# Chemistry of a nanobody interface on COP9 signalosome subunit 7a

The site examined here posed a mixed chemical problem. Helices of the target presented basic residues (R72, K75, R83, K114) beside an acid (E87) and polar side chains (Q84, N88), while L76, Y79 and L92 offered greasy surface between them. A binder had to cover the nonpolar patches without leaving the charges badly matched. The target was subunit 7a of the COP9 signalosome, the complex that removes NEDD8 from cullin-RING ligases, from Neoptera. Structures and binding effects alike were computed by a predictive model, and none was measured at the bench.

Target sequence: MTNMKDSATTTASSSSNPLEQFVLLAKSAKGAAAMELIRQVLSAPGVHVFGELLDMPNIKELENGPNINYYRTLKLFAYGTYRQYLENKDQLLELSIAEKKKLQHLTIVTLATKLKVRFL

The starting binder was a nanobody, numbered here sequentially along its chain rather than by an antibody scheme.

Starting design: QVQLVESGGGSVQAGGSLRLSCAASGYTSGLYIRGWFRQAPGKEREGVAALNTLLGLTYYADSVKGRFTVSLDNAKNTVYLQMNSLKPEDTALYYCAAQRDTGGNLGDLDDVDYWGQGTQVTVSA

Computed backbone of the complex, before any changes:
Amino acid sequence: MTNMKDSATTTASSSSNPLEQFVLLAKSAKGAAAMELIRQVLSAPGVHVFGELLDMPNIKELENGPNINYYRTLKLFAYGTYRQYLENKDQLLELSIAEKKKLQHLTIVTLATKLKVRFL
Amino acid sequence: QVQLVESGGGSVQAGGSLRLSCAASGYTSGLYIRGWFRQAPGKEREGVAALNTLLGLTYYADSVKGRFTVSLDNAKNTVYLQMNSLKPEDTALYYCAAQRDTGGNLGDLDDVDYWGQGTQVTVSA
């Protein structure tokens, strides 16, 4: 989440929403290109929100093929935890050291969000 | 509240197949973990297969891997257990189970929020 203003500031917000470039690329990325895009997103510094990318048709299509591990891993970064990665490695991409550290950081955010909803 | 209704149980000879269904109704928003447990006579209830519908992750007990498949039909809010190559050891009362919290272990009894009434599966030699 980066933009506090709407469409009137789309140009000004491009540097504040690092997922934007990946969403644009996903409009034309299919198959192997979509898989490579996901790998890049997982390791990209500052990319912590993934929902818009998950909804892109070319990305979603991976859910129905032999490369479902890419889509599952993107969902894991969006909604899951590092513990779920450790418990389900056979259904996910093998993560680099950098990607593991990013997932660990994201896990703190995910758990804080769940605790906040429980207390509200 | 949530209601889970199983169907598809019955008797079959070893090597045969059955498909169990579990339809969920009521307040099912956020009901992310869906799965199957079974209880054979004189044994404790055990996890068979489960699906984390948010993450798309599955769990299978070692004794059923490669033979059983769990799946979800979102439109019907129904989870299926396809059971192939059935063995007499698969004879049990099969329970549909559901869980809202995605932080629990797949197939863990302690994390189940809702249970069905069970459907009998009997596999004869």

In its modelled pose, CDR2 supplied most of the contact. L54 lay against the target's Y79, L55 against K75, L76, Y79 and G80, and L57 against N88, Q91 and L92. The backbone of G56 hydrogen-bonded to R72, and T58 bonded to Q91 through both backbone and side chain. From CDR3, the backbone of T102 reached Q84.

## The CDR2 leucine over K75, L76 and Y79

The first candidate carried L55H, replacing the leucine that covered K75, L76, Y79 and G80 of the target. It was expected to be a far weaker binder, and the incumbent stayed. The model no longer placed the binder with any confidence, so there were no new contacts to read. A likely reason is that histidine, smaller in nonpolar surface and more polar, was a poor substitute in a greasy contact.

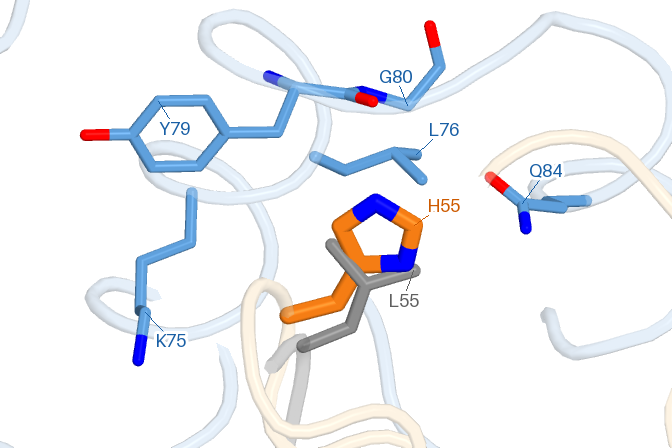
Close-up of L55H, with the old side chain in gray, the new one in orange and target residues including K75, L76 and Y79 in blue. Only one of the repeated predictions is pictured each time, with dashes for its possible hydrogen bonds; the text counts only contacts that most of the models share.

## The CDR3 arm beside R83 and E87

The next candidate joined R100T+N105R, both in CDR3. R100 had no steady contact with the target, and N105 only grazed E87. A predicted gain followed, and this pair became the incumbent. T100 still made no steady contact, while R105 sat near the target's R83, a pairing of like charges. That contact does not explain the gain, and the two mutations were not separated.

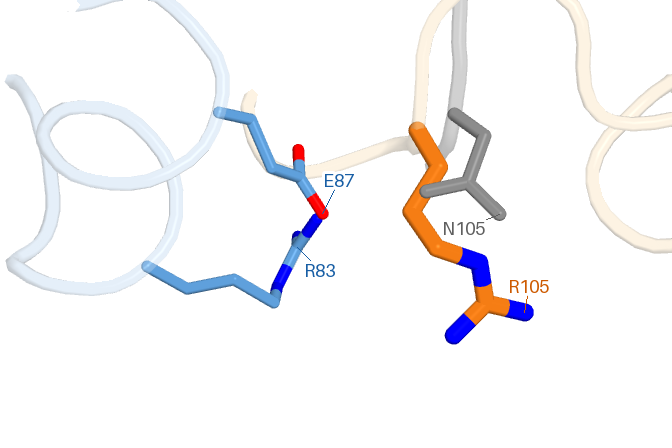
Close-up of N105R beside the target's R83 and E87.

## The CDR2 edge facing N88, Q91 and L92

L57F then altered the leucine resting on N88, Q91 and L92. The predicted binding was essentially unchanged, so the incumbent was kept. F57 held those three contacts and added R72, within a shifted pose in which Y59 hydrogen-bonded to N88 and the R105 side chain to the backbone of E87. The larger aromatic ring evidently fitted this surface, though its extra contact brought no clear benefit by itself.

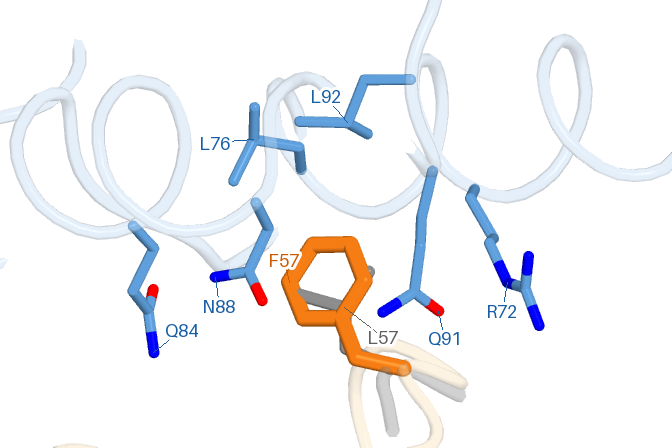
Close-up of L57F among target residues including R72, N88, Q91 and L92.

The following candidate combined L54R+G56A+L57W+G103L. In the incumbent, L54 touched Y79, the G56 backbone bonded to R72, L57 covered N88, Q91 and L92, and the backbone of G103 in CDR3 bonded to R83. The set was expected to be a weaker binder and was dropped. W57 spread over R72, L76, Q84, N88 and L92, and L103 rested on T81 and K114, but L55 lost L76 and G80, and T58 lost its side-chain bond to Q91. The bulkier residues may have gained their surface at the expense of neighboring contacts; which mutation was responsible remained open.

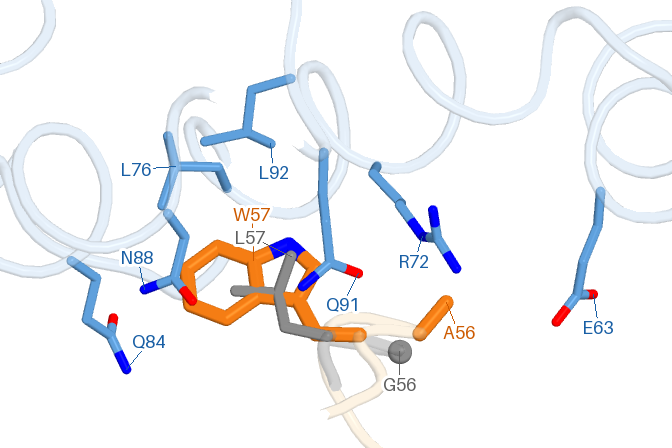
Close-up of L57W and G56A near target residues including R72, L76, Q84 and N88.

L57W returned in a candidate with T58K, which replaced the threonine bonded to Q91. The pair brought a large predicted loss, leaving the incumbent in place. No reliable placement emerged, so the contacts could not show why. Lysine's long charged side chain may have suited this edge poorly, but tryptophan was present too, and the two effects could not be told apart.

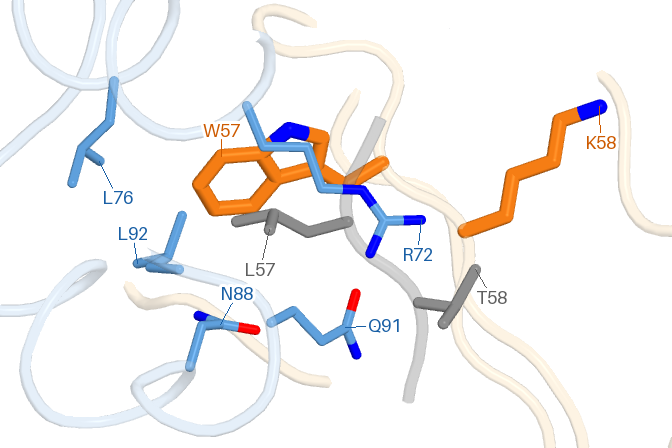
Close-up of L57W and T58K near target residues including N88, Q91 and L92.

## The R72 end of CDR2

Y32W+G56R paired a CDR1 residue without steady target contact with the glycine whose backbone bonded to R72. This candidate was predicted to bind about as well as the incumbent, which was retained. W32 remained out of steady contact. R56 kept the backbone bond and formed a salt bridge with the target's E63, a sensible match of opposite charges, yet one with no visible net return in the prediction.

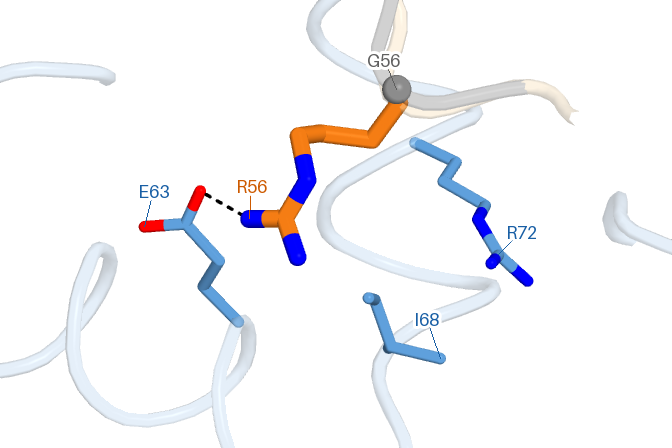
Close-up of G56R near the target's E63, I68 and R72.

L54G+D101L removed two side chains that touched the target: L54, which lay on Y79, and D101 in CDR3, which by then formed a salt bridge with K114. The candidate was expected to be a weaker binder, and the incumbent stood. G54 offered only a backbone hydrogen bond to K75, and L101 found no steady partner. Lost nonpolar cover on Y79 and lost charge pairing with K114 were both plausible causes.

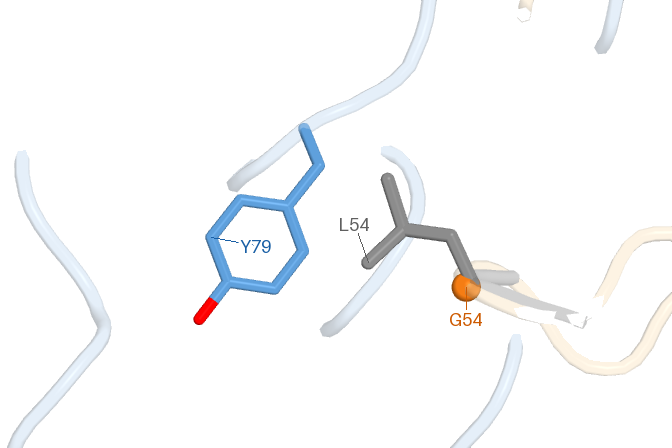
Close-up of L54G beside the target's Y79.

Four mutations came together in N52A+L55I+G56P+L106Y. N52 had only brushed Q84, L55 covered K75, L76, Y79 and G80, the G56 backbone bonded to R72, and L106 had no steady contact. The result was a predicted loss, so nothing was carried forward. I55 touched R72, K75 and L76 but no longer Y79 or G80; P56 kept the bond to R72 and added contact with Y71 and R72. The changed shape of the side chain at 55 may have mattered, although the other three mutations prevent a firm assignment.

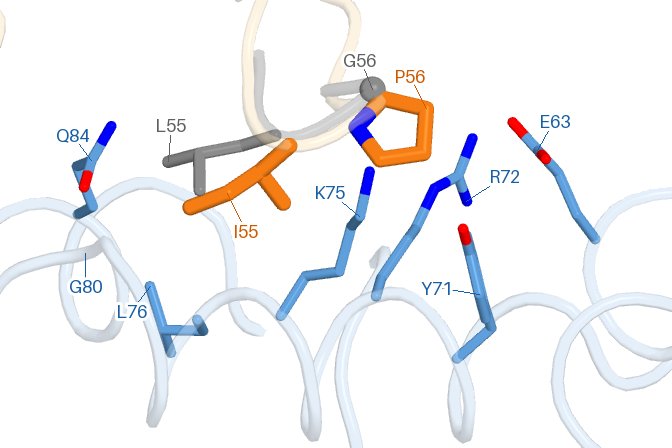
Close-up of L55I and G56P near target residues including Y71, R72, K75 and L76.

## CDR3 around K114 and R83

D101Q changed the aspartate alone, replacing the acid that paired with K114. No real difference in binding was predicted, and the incumbent continued. Q101 merely grazed R118. The uncharged glutamine could not form the salt bridge, so that bridge apparently contributed little here.

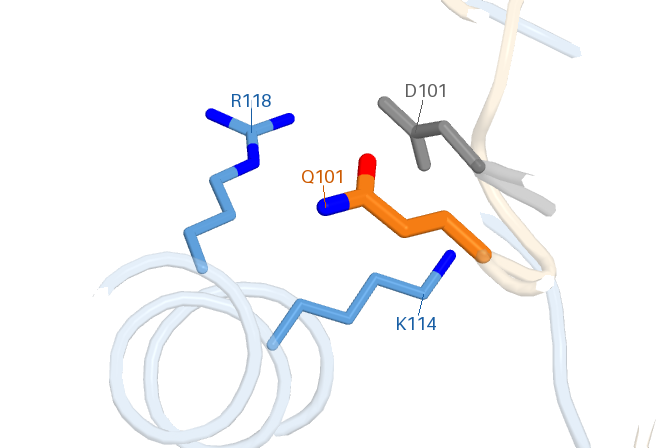
Close-up of D101Q near the target's K114 and R118.

L55H+G56I+D101Q+G103R altered four contacting positions: L55 on its patch around L76 and Y79, the G56 backbone at R72, D101 at K114, and the G103 backbone at R83. It was expected to be a far weaker binder and was discarded, again without a trustworthy pose. L55H had produced a similarly large loss alone, which could account for this one; the contributions of isoleucine at 56 and arginine at 103 stayed unknown.

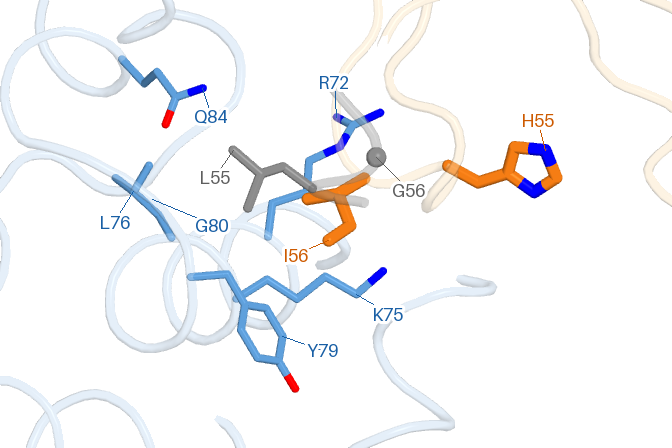
Close-up of L55H and G56I, with the variant laid onto the earlier design's pose, near target residues including R72, K75, L76 and Y79.

G104K replaced a CDR3 glycine that only skimmed R83. The candidate came out level with the incumbent, which remained. K104 settled into no steady contact; since little had been touching there, little was lost.

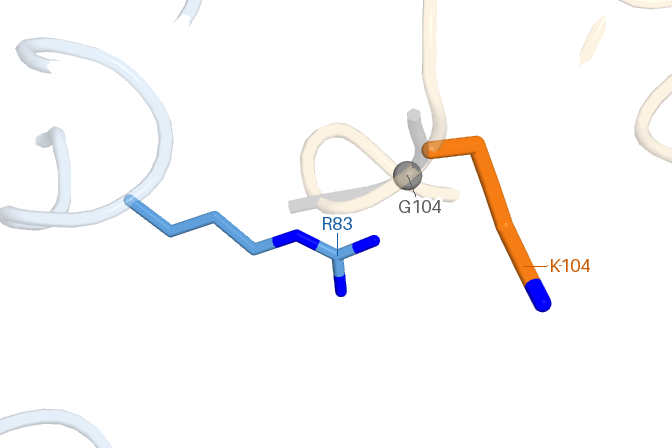
Close-up of G104K near the target's R83.

G103E acted on the adjacent glycine, whose backbone bonded to R83. Here the model gave a predicted gain, and G103E joined the incumbent. The backbone bond survived, while the new side chain lay on T81 and K114 and formed a salt bridge with K114. Because this mutation was tested alone, the gain belongs to it, probably through the match between an acid and a basic surface.

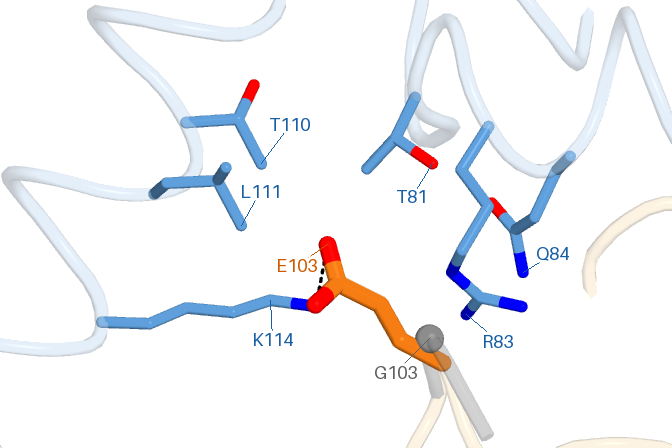
Close-up of G103E near target residues including T81, R83, Q84 and K114.

## CDR2 and CDR3 in combination

The next candidate brought G30S+L57F+T102D+G107K. G30 and G107 had no steady target contact, L57 covered N88, Q91 and L92, and T102 bonded to Q84 through its backbone and to K114. It was expected to be a stronger binder, and all four mutations entered the incumbent. F57 again added R72, Y59 bonded to and lay on N88, and D102 formed a salt bridge with K114; S30 and K107 touched nothing steadily. E103 gave up T81 and its backbone bond to R83. The new acid-base pair is a plausible contributor, but the gain belongs to the set, particularly as L57F alone had earlier changed little.

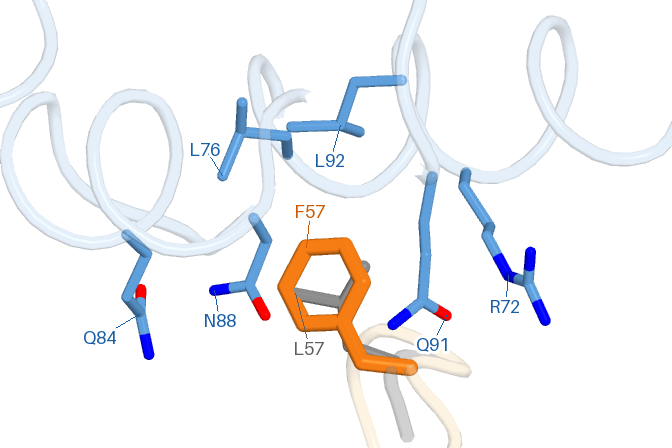
Close-up of L57F near target residues including R72, Q84, N88 and L92.

N52H+D110S followed, with N52 lightly touching Q84 and D110 out of steady contact. Predicted binding held level, and the incumbent was unchanged. H52 still only brushed Q84, and S110 touched nothing. L55 lost L76 and Q84, and F57 lost R72, so the contacts alone would have suggested a cost that the prediction did not show.

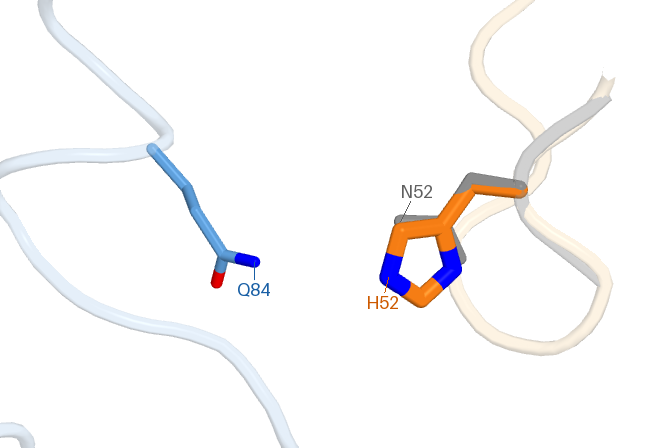
Close-up of N52H near the target's Q84.

D110S was also examined alone, at the same CDR3 position without steady contact. It too was predicted to be equivalent to the incumbent, which was kept. S110 made no steady contact either, consistent with a position remote from the interface.

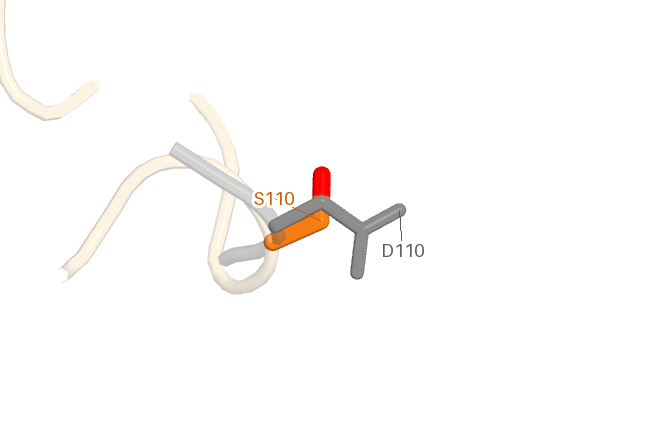
Close-up of D110S, with no target residue close enough to be drawn.

L55I+G56I+F57R+R105K changed four contacting residues: L55 on K75, L76, Y79, G80 and Q84, the G56 backbone at R72, F57 on R72, N88, Q91 and L92, and R105, whose side chain bonded to the backbone of E87. A large predicted loss resulted, and the incumbent was untouched. No dependable pose remained. Placing a positive charge at 57, near R72, is one plausible fault among four inseparable changes.

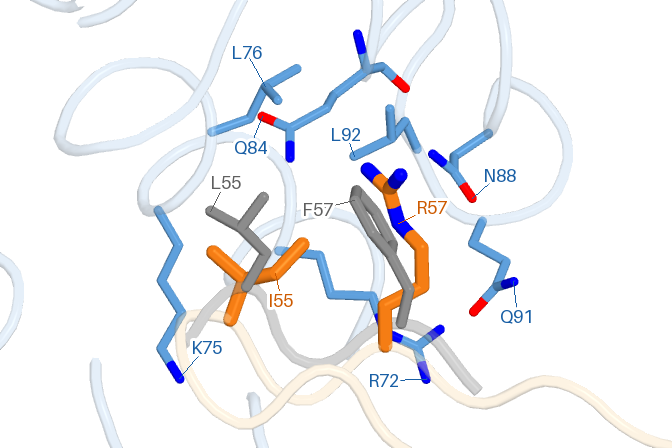
Close-up of L55I and F57R, with the variant laid onto the earlier design's pose, near target residues including R72, L76, N88 and L92.

## CDR1 behind the contact surface

R34M replaced a CDR1 arginine that had no steady contact with the target. The candidate was expected to be a weaker binder, and the incumbent stayed. M34 touched nothing on the target either, so the contacts do not explain the loss; a role for the arginine within the nanobody itself is possible.

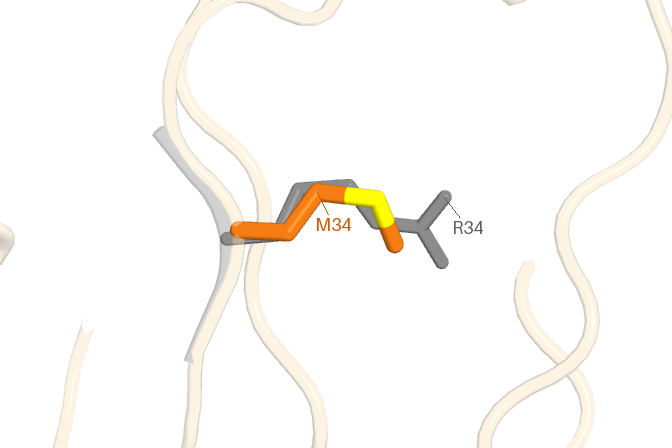
Close-up of R34M, with no target residue close enough to be drawn.

## The resulting interface

The overall best was therefore the incumbent formed by R100T+N105R, then G103E, then G30S+L57F+T102D+G107K. It was expected to be a far stronger binder than the starting design, in a confidently modelled pose.

Final design: QVQLVESGGGSVQAGGSLRLSCAASGYTSSLYIRGWFRQAPGKEREGVAALNTLLGFTYYADSVKGRFTVSLDNAKNTVYLQMNSLKPEDTALYYCAAQTDDEGRLKDLDDVDYWGQGTQVTVSA

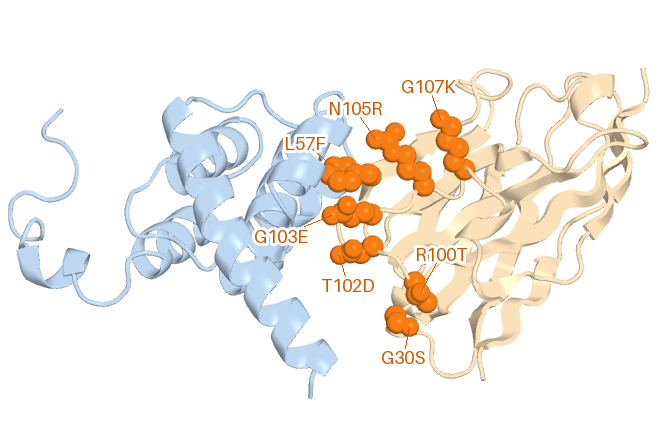
The whole final complex, with the target in pale blue, the binder in pale orange and the side chains that differ from the start as orange spheres.

In that pose E103 formed a salt bridge with R83, although it also lay near the like-charged E87, while D102 held K114.

For this target, the predictions favor a nonpolar CDR2 ridge. Position 55 most clearly needs leucine: histidine alone was costly, and isoleucine appeared only in losing combinations. Leucine at 54 is favored over glycine or arginine, though neither was tested alone. Position 57 accepts leucine or phenylalanine; tryptophan and arginine occurred only in weaker sets. Glycine at 56 supplies a backbone bond to R72 and tolerated arginine, whereas alanine, proline and isoleucine came with losses of uncertain origin. Threonine at 58 and tyrosine at 59 offer polar contacts to Q91 and N88, and lysine at 58 is a doubtful choice.

In CDR3, the predictions favor acids facing the basic surface. Glutamate at 103 has direct support, and aspartate at 102 has support only as part of a set. Leucine and arginine at 103 fared poorly in company. Arginine at 105 can reach the backbone of E87, but its separate value is unresolved. Not every charge pair pays, as the neutral loss of D101 showed. Positions 104 and 110 tolerated the changes tested, while R34 is best kept despite its distance from the target.